The starting design is a 92-residue helical minibinder modelled against a DUF952 domain-containing protein from Rhizorhabdus. Its fourth and fifth helices lie across a surface made of target loops and short helices.

Target: MQDFIFKILRTDEWRALQSAGRFAGSADDLRDGYMHFSALPQVRETVRKYFAGEQRVVLAAVPGDALAAGLRWEASRGDQLFPHLYGRPLLLSDIAASTEADPAAVVAMTDADLAALFPRQPTGADRPL

Starting design: MEEELKKLFEKSESIDTVEELAEVVEKIFKGKGIPLSEEHLEKLRNDADFKNAVEGIKAIKNSEDPEKRKHKKENLKLALETVLILVLPIVQ

Co-folded model of the target and the binder:
Amino acid sequence: MQDFIFKILRTDEWRALQSAGRFAGSADDLRDGYMHFSALPQVRETVRKYFAGEQRVVLAAVPGDALAAGLRWEASRGDQLFPHLYGRPLLLSDIAASTEADPAAVVAMTDADLAALFPRQPTGADRPL
Amino acid sequence: MEEELKKLFEKSESIDTVEELAEVVEKIFKGKGIPLSEEHLEKLRNDADFKNAVEGIKAIKNSEDPEKRKHKKENLKLALETVLILVLPIVQ
């Protein structure tokens, strides 16, 4: 079973990613020099803090090992580590699942509610044929 | 595409707006014998990757930390490469 990390995208960014097959980062990502990702427990606060003004967001779930070579877990605030992607784009093929939601709805969820939107990928033995 | 990326990155320090980025892209491809229509340029100016690339360019101009600036330049090259990918359907 793979743990997901999440890229939170504006809807116009999601459309551009689908069209180009890749995404090099938001304005904030480019300003900071790496792409910001969130672990599951960090998604709600990130949406609340940085995306409250959007009508809709897309939560794109990426298996953490898909980005391993470029991914750094860095402390940016307090004692939490955040996944930051350096030196490569996010590819459409990296994304295992996505969902579109209102920021307020995301903030109102529990972590269990969020996890339920992105069921873990089962092993081959568990996967129905 | 590598030559076009190099030219675009080199000219990026003179760019402050999506209009200026579009002009540079237009000039690069015109020099290669590939004129971009106004319809194509308008589509580029409205694209999220195009707009974000302009913000990345501006962020580098305002950065004083050499290590952060290095990472910003690496990401900007990826963003400009993505911009050039938007032009590929026009070439073929």

On the binder's fourth helix, Ala48 rests against the target's Asp12 and Glu13, Asn52 hydrogen-bonds to Glu13 and the Gly25 backbone, and Glu55 and Ala59 meet Ala27 and Arg31. On the fifth, His71, Lys72, Asn75 and Ala79 cover the target's Leu30 to Gly33, while Leu78, Glu81, Thr82 and Ile85 gather around its Arg22.

All structures and outcomes here are computed, and none has been confirmed by experiment. Each mutant carries one swap in the binder and is compared with the working design, the best so far.

The first mutant has proline in place of Leu78, and it ranks worse. The leucine, in the fifth helix, lies against the target's Gly87, Arg88 and Pro89, and its backbone hydrogen-bonds to Arg22. Proline keeps only the Pro89 contact. It also lacks the amide hydrogen a helix needs, so it probably costs both packing and helix stability.

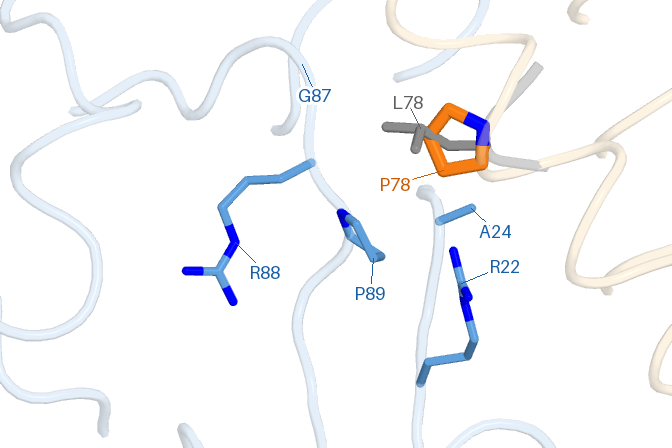
Proline (orange) in place of Leu78 (gray), with the target's Arg22, Ala24 and Gly87 to Pro89 in blue. These views use one predicted model apiece and draw its polar contacts as dashes; the text goes by what most predictions agree on, which may be fewer bonds.

Glutamine in place of Asn75, one turn earlier, gives a far better predicted binder. Asparagine touches only the target's Gly33, bonding to its backbone. Glutamine carries the same amide one carbon farther out, hydrogen-bonds to the Ala24 backbone instead, and nestles against Leu30, Gly33 and Tyr34. That extra reach likely lets it join two parts of the target surface, outweighing a lost contact between binder Lys72 and target Asp32. This mutant becomes the working design.

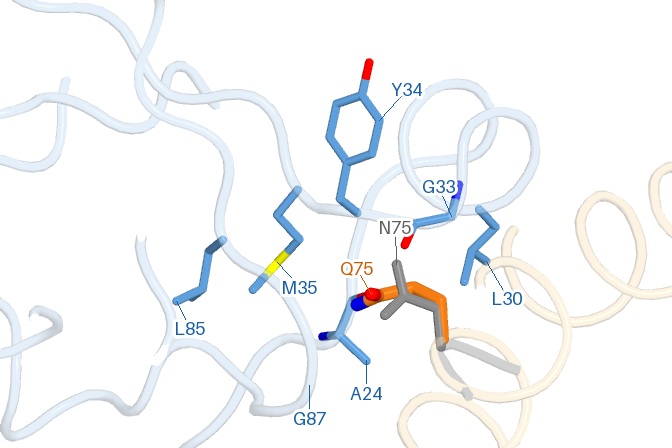
Glutamine in place of Asn75, among the target's Ala24, Leu30, Gly33 and Tyr34.

With aspartate in place of Ala59, predicted affinity is much lower. The alanine, in the fourth helix, sits against the target's Arg31. An acid might be expected to pair with that arginine, but aspartate only grazes it. Farther off, binder Ala48 and Asn52 lose their contacts with the Asp12–Glu13 patch and binder Leu86 meets the target's Ser19, suggesting that the whole binder shifts.

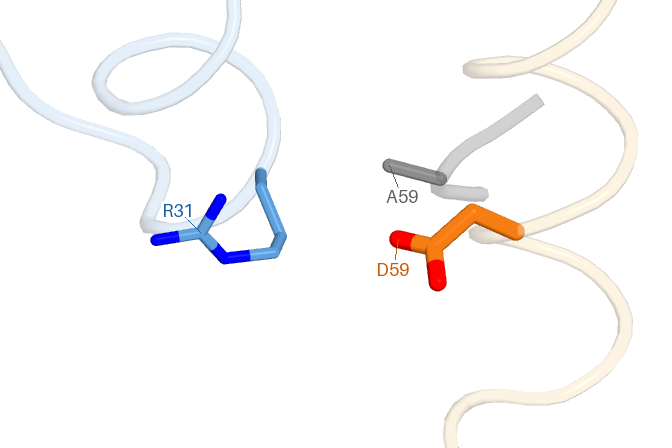
Aspartate in place of Ala59, near the target's Arg31.

Isoleucine in place of Leu76 ranks worse. Both side chains merely brush the target's Leu30 from the fifth helix, so the contacts do not explain the drop. Isoleucine branches close to the backbone and may suit this spot in the helix less well.

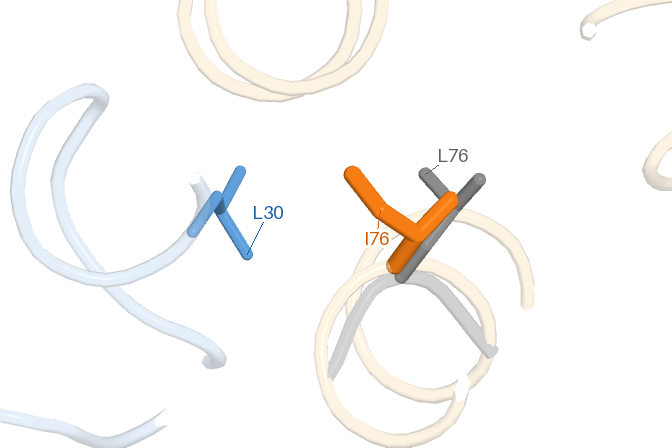
Isoleucine in place of Leu76, near the target's Leu30.

Lysine in place of Leu78 makes a much poorer predicted binder. No reliable bound arrangement emerges, so there are no new contacts to read. Plausibly, a positive charge is unwelcome where leucine lay against the target's Gly87 and Arg88, with Arg22 also close.

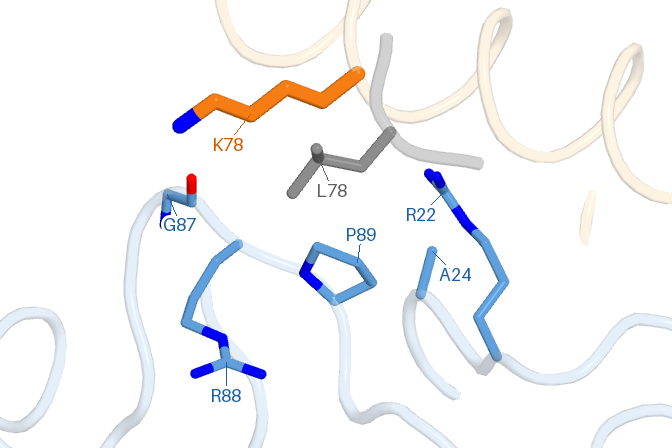
Lysine in place of Leu78, overlaid on the working design's pose beside the target's Arg22 and Gly87 to Pro89.

Proline in place of Ala48 leaves the ranking about the same. It keeps alanine's contacts with the target's Asp12 and Glu13 and adds Ala16, while binder Asn52 trades its hydrogen bond to Glu13 for one to the Ala27 backbone. Position 48 lies near the start of the fourth helix, where proline is generally easier to accommodate. The swap is not kept.

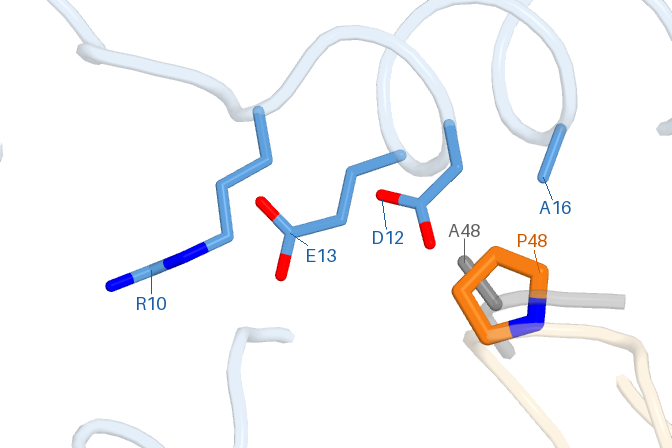
Proline in place of Ala48, by the target's Asp12, Glu13 and Ala16.

With leucine in place of Thr82, predicted affinity hardly moves. Threonine hydrogen-bonds to the target's Arg22, whereas leucine leans on Arg22 and Phe23. Arg22 also loses its bond to the binder's Leu78 backbone and its salt bridge to Glu81. Added nonpolar contact may offset these polar losses, but threonine stays.

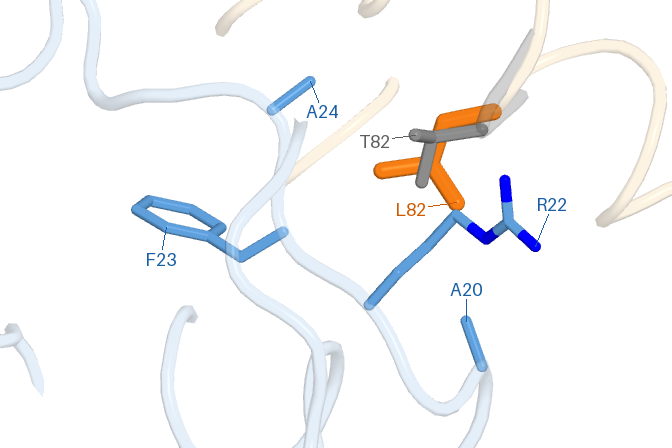
Leucine in place of Thr82, beside the target's Arg22 and Phe23.

The mutant with alanine in place of Gly56 ranks far worse. Glycine, in the fourth helix, scarcely reaches the target's Leu30, and alanine presses directly against it. More contact need not mean a better fit: the absence of a side chain probably leaves room that Leu30 needs.

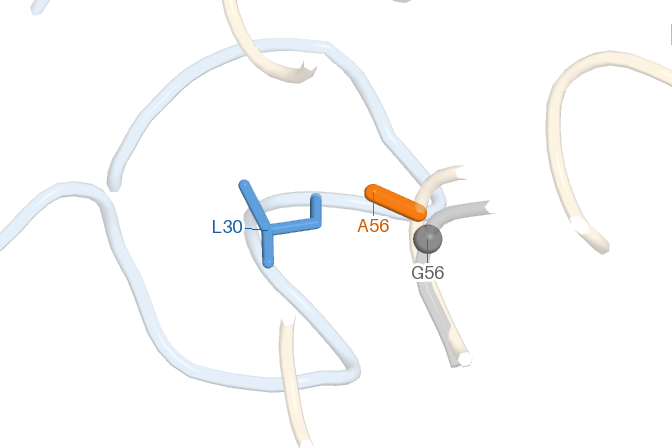
Alanine in place of Gly56, against the target's Leu30.

Asparagine in place of Lys72 is about as good a predicted binder. Lysine lies along the target's Arg31 and bonds to its backbone, while asparagine bonds to the backbones of both Leu30 and Arg31. Binder Ile60 gains contact with Leu30, but Asn52 loses its bond to Gly25 and Glu55 leaves Ala27. A hydrogen-bond donor seems sufficient here, charged or not. Lysine is retained.

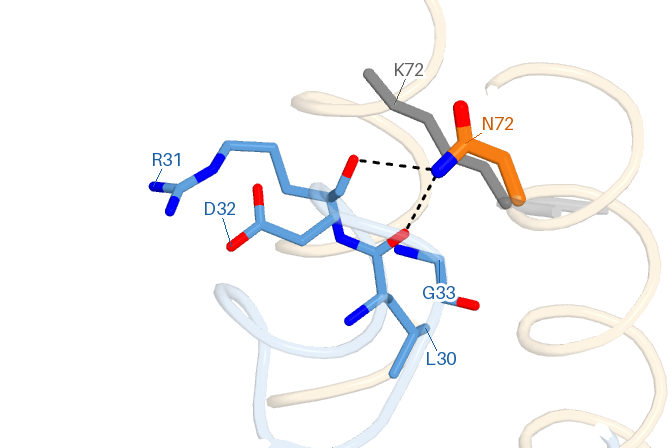
Asparagine in place of Lys72, alongside the target's Leu30 to Gly33.

Glutamine in place of Leu76 ranks level with the working design and is set aside. Like leucine, it only skims the target's Leu30. Since a polar residue is tolerated and isoleucine is not, shape near the backbone may matter more here than hydrophobicity.

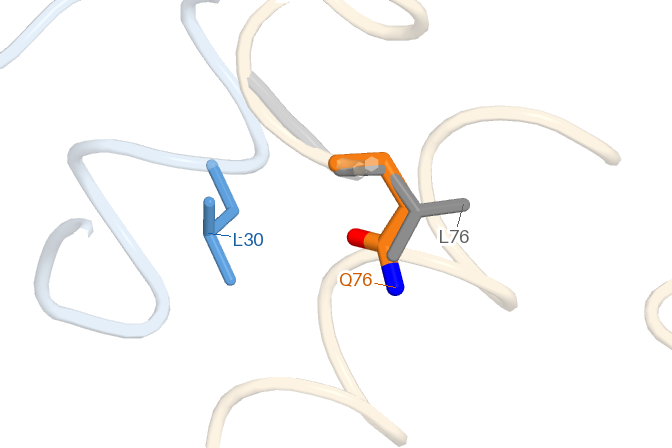
Glutamine in place of Leu76, near the target's Leu30.

Predicted affinity is far lower with glutamate in place of Ala59. Despite its length, glutamate makes only faint contact with the target's Arg31. As with aspartate, the binder lets go of Asp12 and Glu13, and its Leu86 meets Ser19, this time along with Ala16. Both acids appear to disturb a close fit, though size and charge cannot be separated as causes.

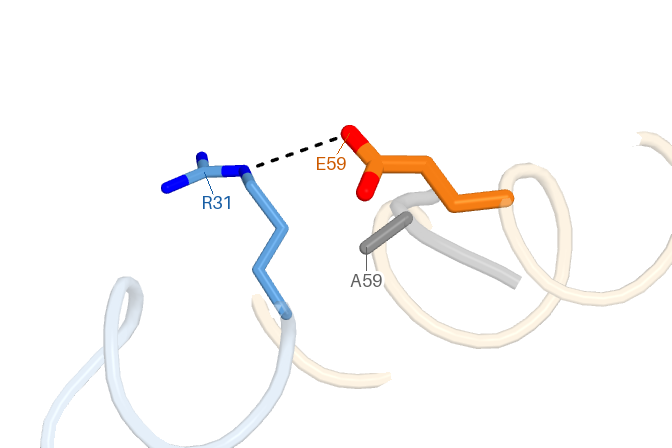
Glutamate in place of Ala59, near the target's Arg31.

Arginine in place of Ile85 is a far poorer predicted binder. Isoleucine, late in the fifth helix, rests on the target's Ala20 and Arg22, whereas arginine finds no lasting partner. Lost packing and repulsion from Arg22 are likely causes, and new contacts from binder Asn52 and Lys72 do not compensate.

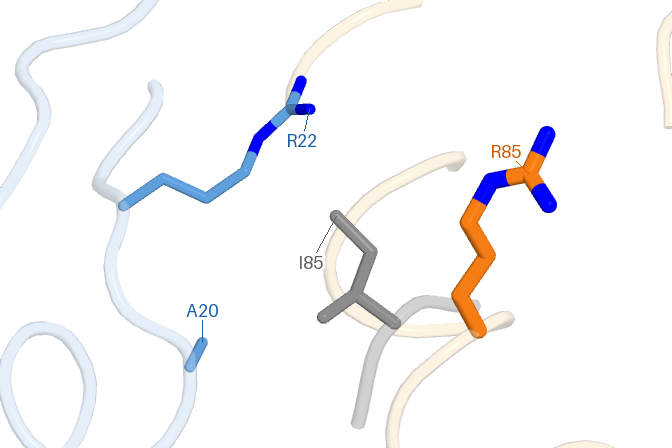
Arginine in place of Ile85, by the target's Ala20 and Arg22.

Valine in place of the binder's Pro89 ranks better. The proline has no consistent target contact, and valine only just reaches the target's Ser19, which seems too little to explain the gain. Restoring a backbone hydrogen bond may steady the end of the fifth helix. Valine joins Gln75 in the working design.

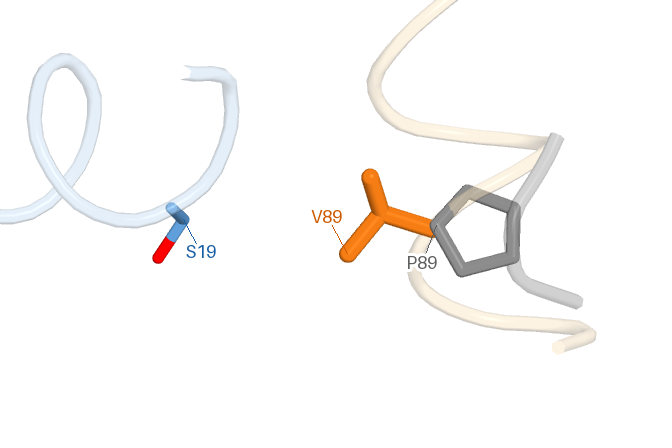
Valine in place of the binder's Pro89, near the target's Ser19.

Lysine in place of Glu3 makes no real difference to predicted affinity. The position is in the first helix, and neither residue engages the target, which probably explains why reversing the charge matters so little. Glutamate remains.

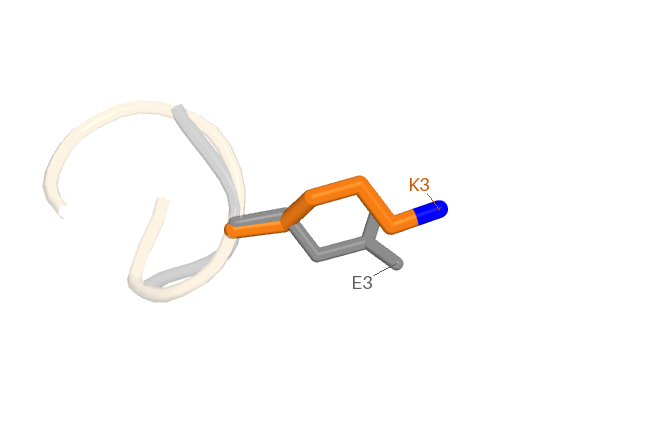
Lysine in place of Glu3, with no target residue close enough to draw.

With phenylalanine in place of Glu81, the mutant ranks about the same. Glutamate lies against the target's Arg22 and forms a salt bridge with it. The ring makes only glancing contact, and the binder's Leu78 backbone loses its bond to Arg22 too. Neither polar link appears essential, but the swap is not adopted.

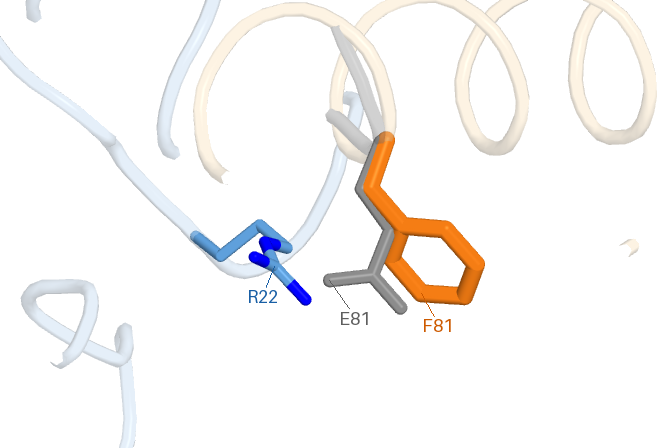
Phenylalanine in place of Glu81, near the target's Arg22.

Alanine in place of Glu81 is a comparable predicted binder as well, and glutamate again stays. Alanine hardly reaches the target's Arg22, so the salt bridge disappears with nothing to replace it. Such ion pairs often contribute little when water competes for both charges.

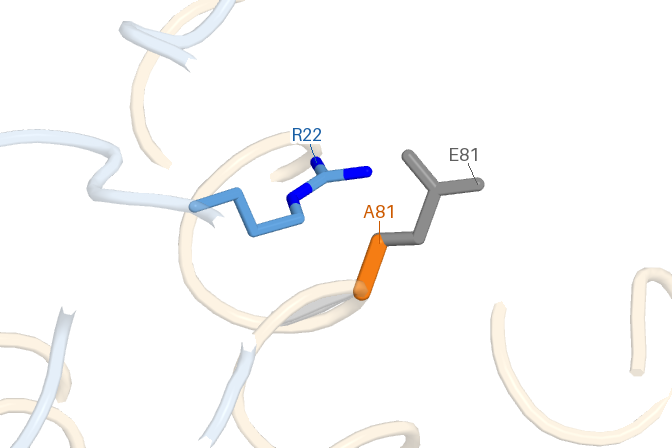
Alanine in place of Glu81, near the target's Arg22.

Isoleucine in place of Leu78 holds predicted affinity about steady. It preserves the contacts with the target's Gly87, Arg88 and Pro89 and adds Ala24, though the backbone bond to Arg22 goes. Taken with proline and lysine, this suggests that the site needs a sizeable nonpolar side chain on an intact helix. Leucine is kept.

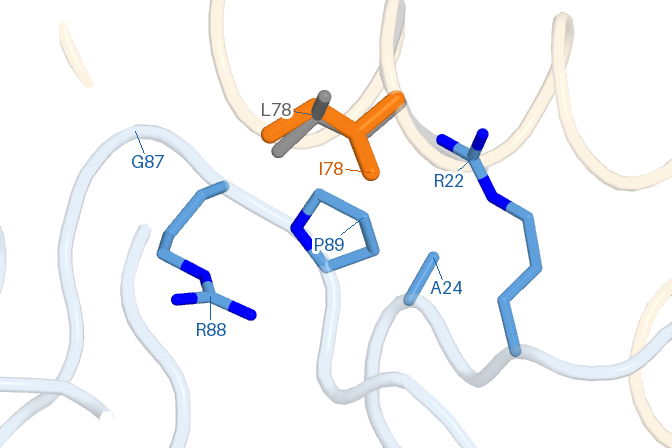
Isoleucine in place of Leu78, among the target's Ala24, Arg22 and Gly87 to Pro89.

Proline in place of Glu81 ranks far worse, and the prediction cannot place the binder with confidence. Losing the salt bridge to the target's Arg22 is an unlikely cause, since alanine and phenylalanine lose it harmlessly. More likely, proline distorts the helix that carries much of the interface.

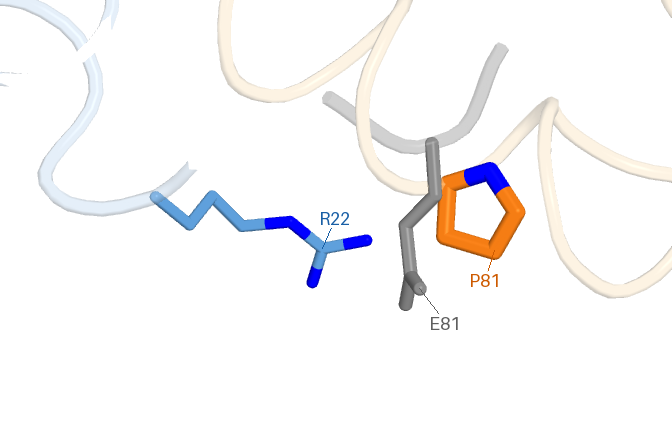
Proline in place of Glu81, overlaid on the working design's pose near the target's Arg22.

Threonine in place of Val89 leaves the ranking essentially unchanged, so valine stays. Valine's light touch on the target's Ser19 vanishes without apparent cost, supporting the idea that the earlier gain came from removing proline.

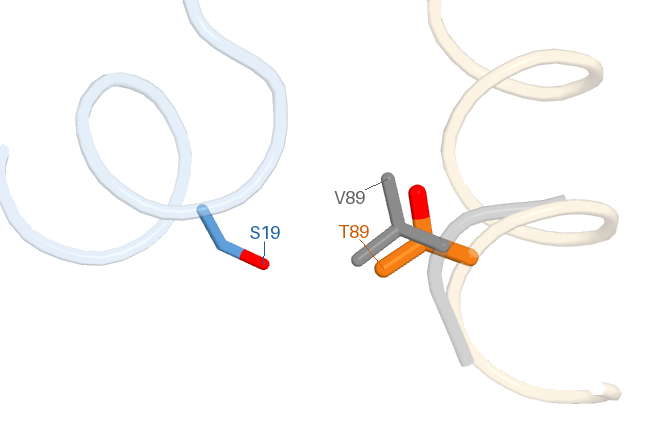
Threonine in place of Val89, near the target's Ser19.

The best design overall has glutamine in place of Asn75 and valine in place of Pro89. It ranks far better than the start, and its interface is predicted with confidence.

Final design: MEEELKKLFEKSESIDTVEELAEVVEKIFKGKGIPLSEEHLEKLRNDADFKNAVEGIKAIKNSEDPEKRKHKKEQLKLALETVLILVLVIVQ

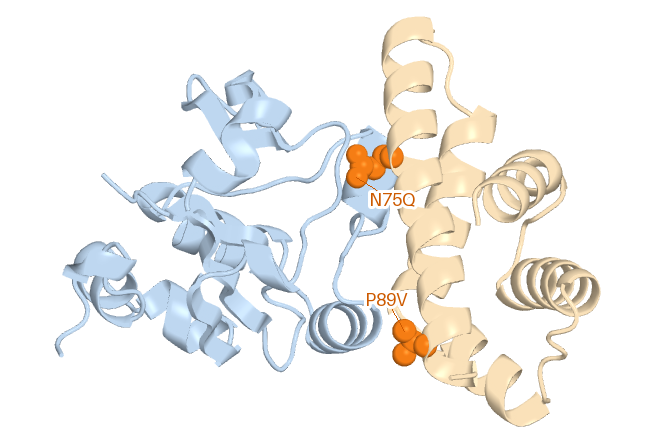
The final complex, with the target pale blue, the binder pale orange, and the changed side chains Gln75 and Val89 as orange spheres.

Against this target, the predictions favor a binder whose glutamine at 75 reaches the target's Ala24 backbone and fits against Leu30, Gly33 and Tyr34. They favor leucine or isoleucine at 78, against the target's Gly87 to Pro89, and nonpolar isoleucine at 85, beside Arg22. Where the fourth helix passes the target's Leu30 and Arg31, they prefer very small residues: glycine at 56 and alanine at 59. Either hydrogen-bond donor tried at 72 serves, and positions 48, 81 and 82 allow some variety. The predictions argue against even an added methyl at 56, acids at 59, isoleucine at 76, positive charge at 78 or 85, and proline in the fifth helix at 78, 81 or 89.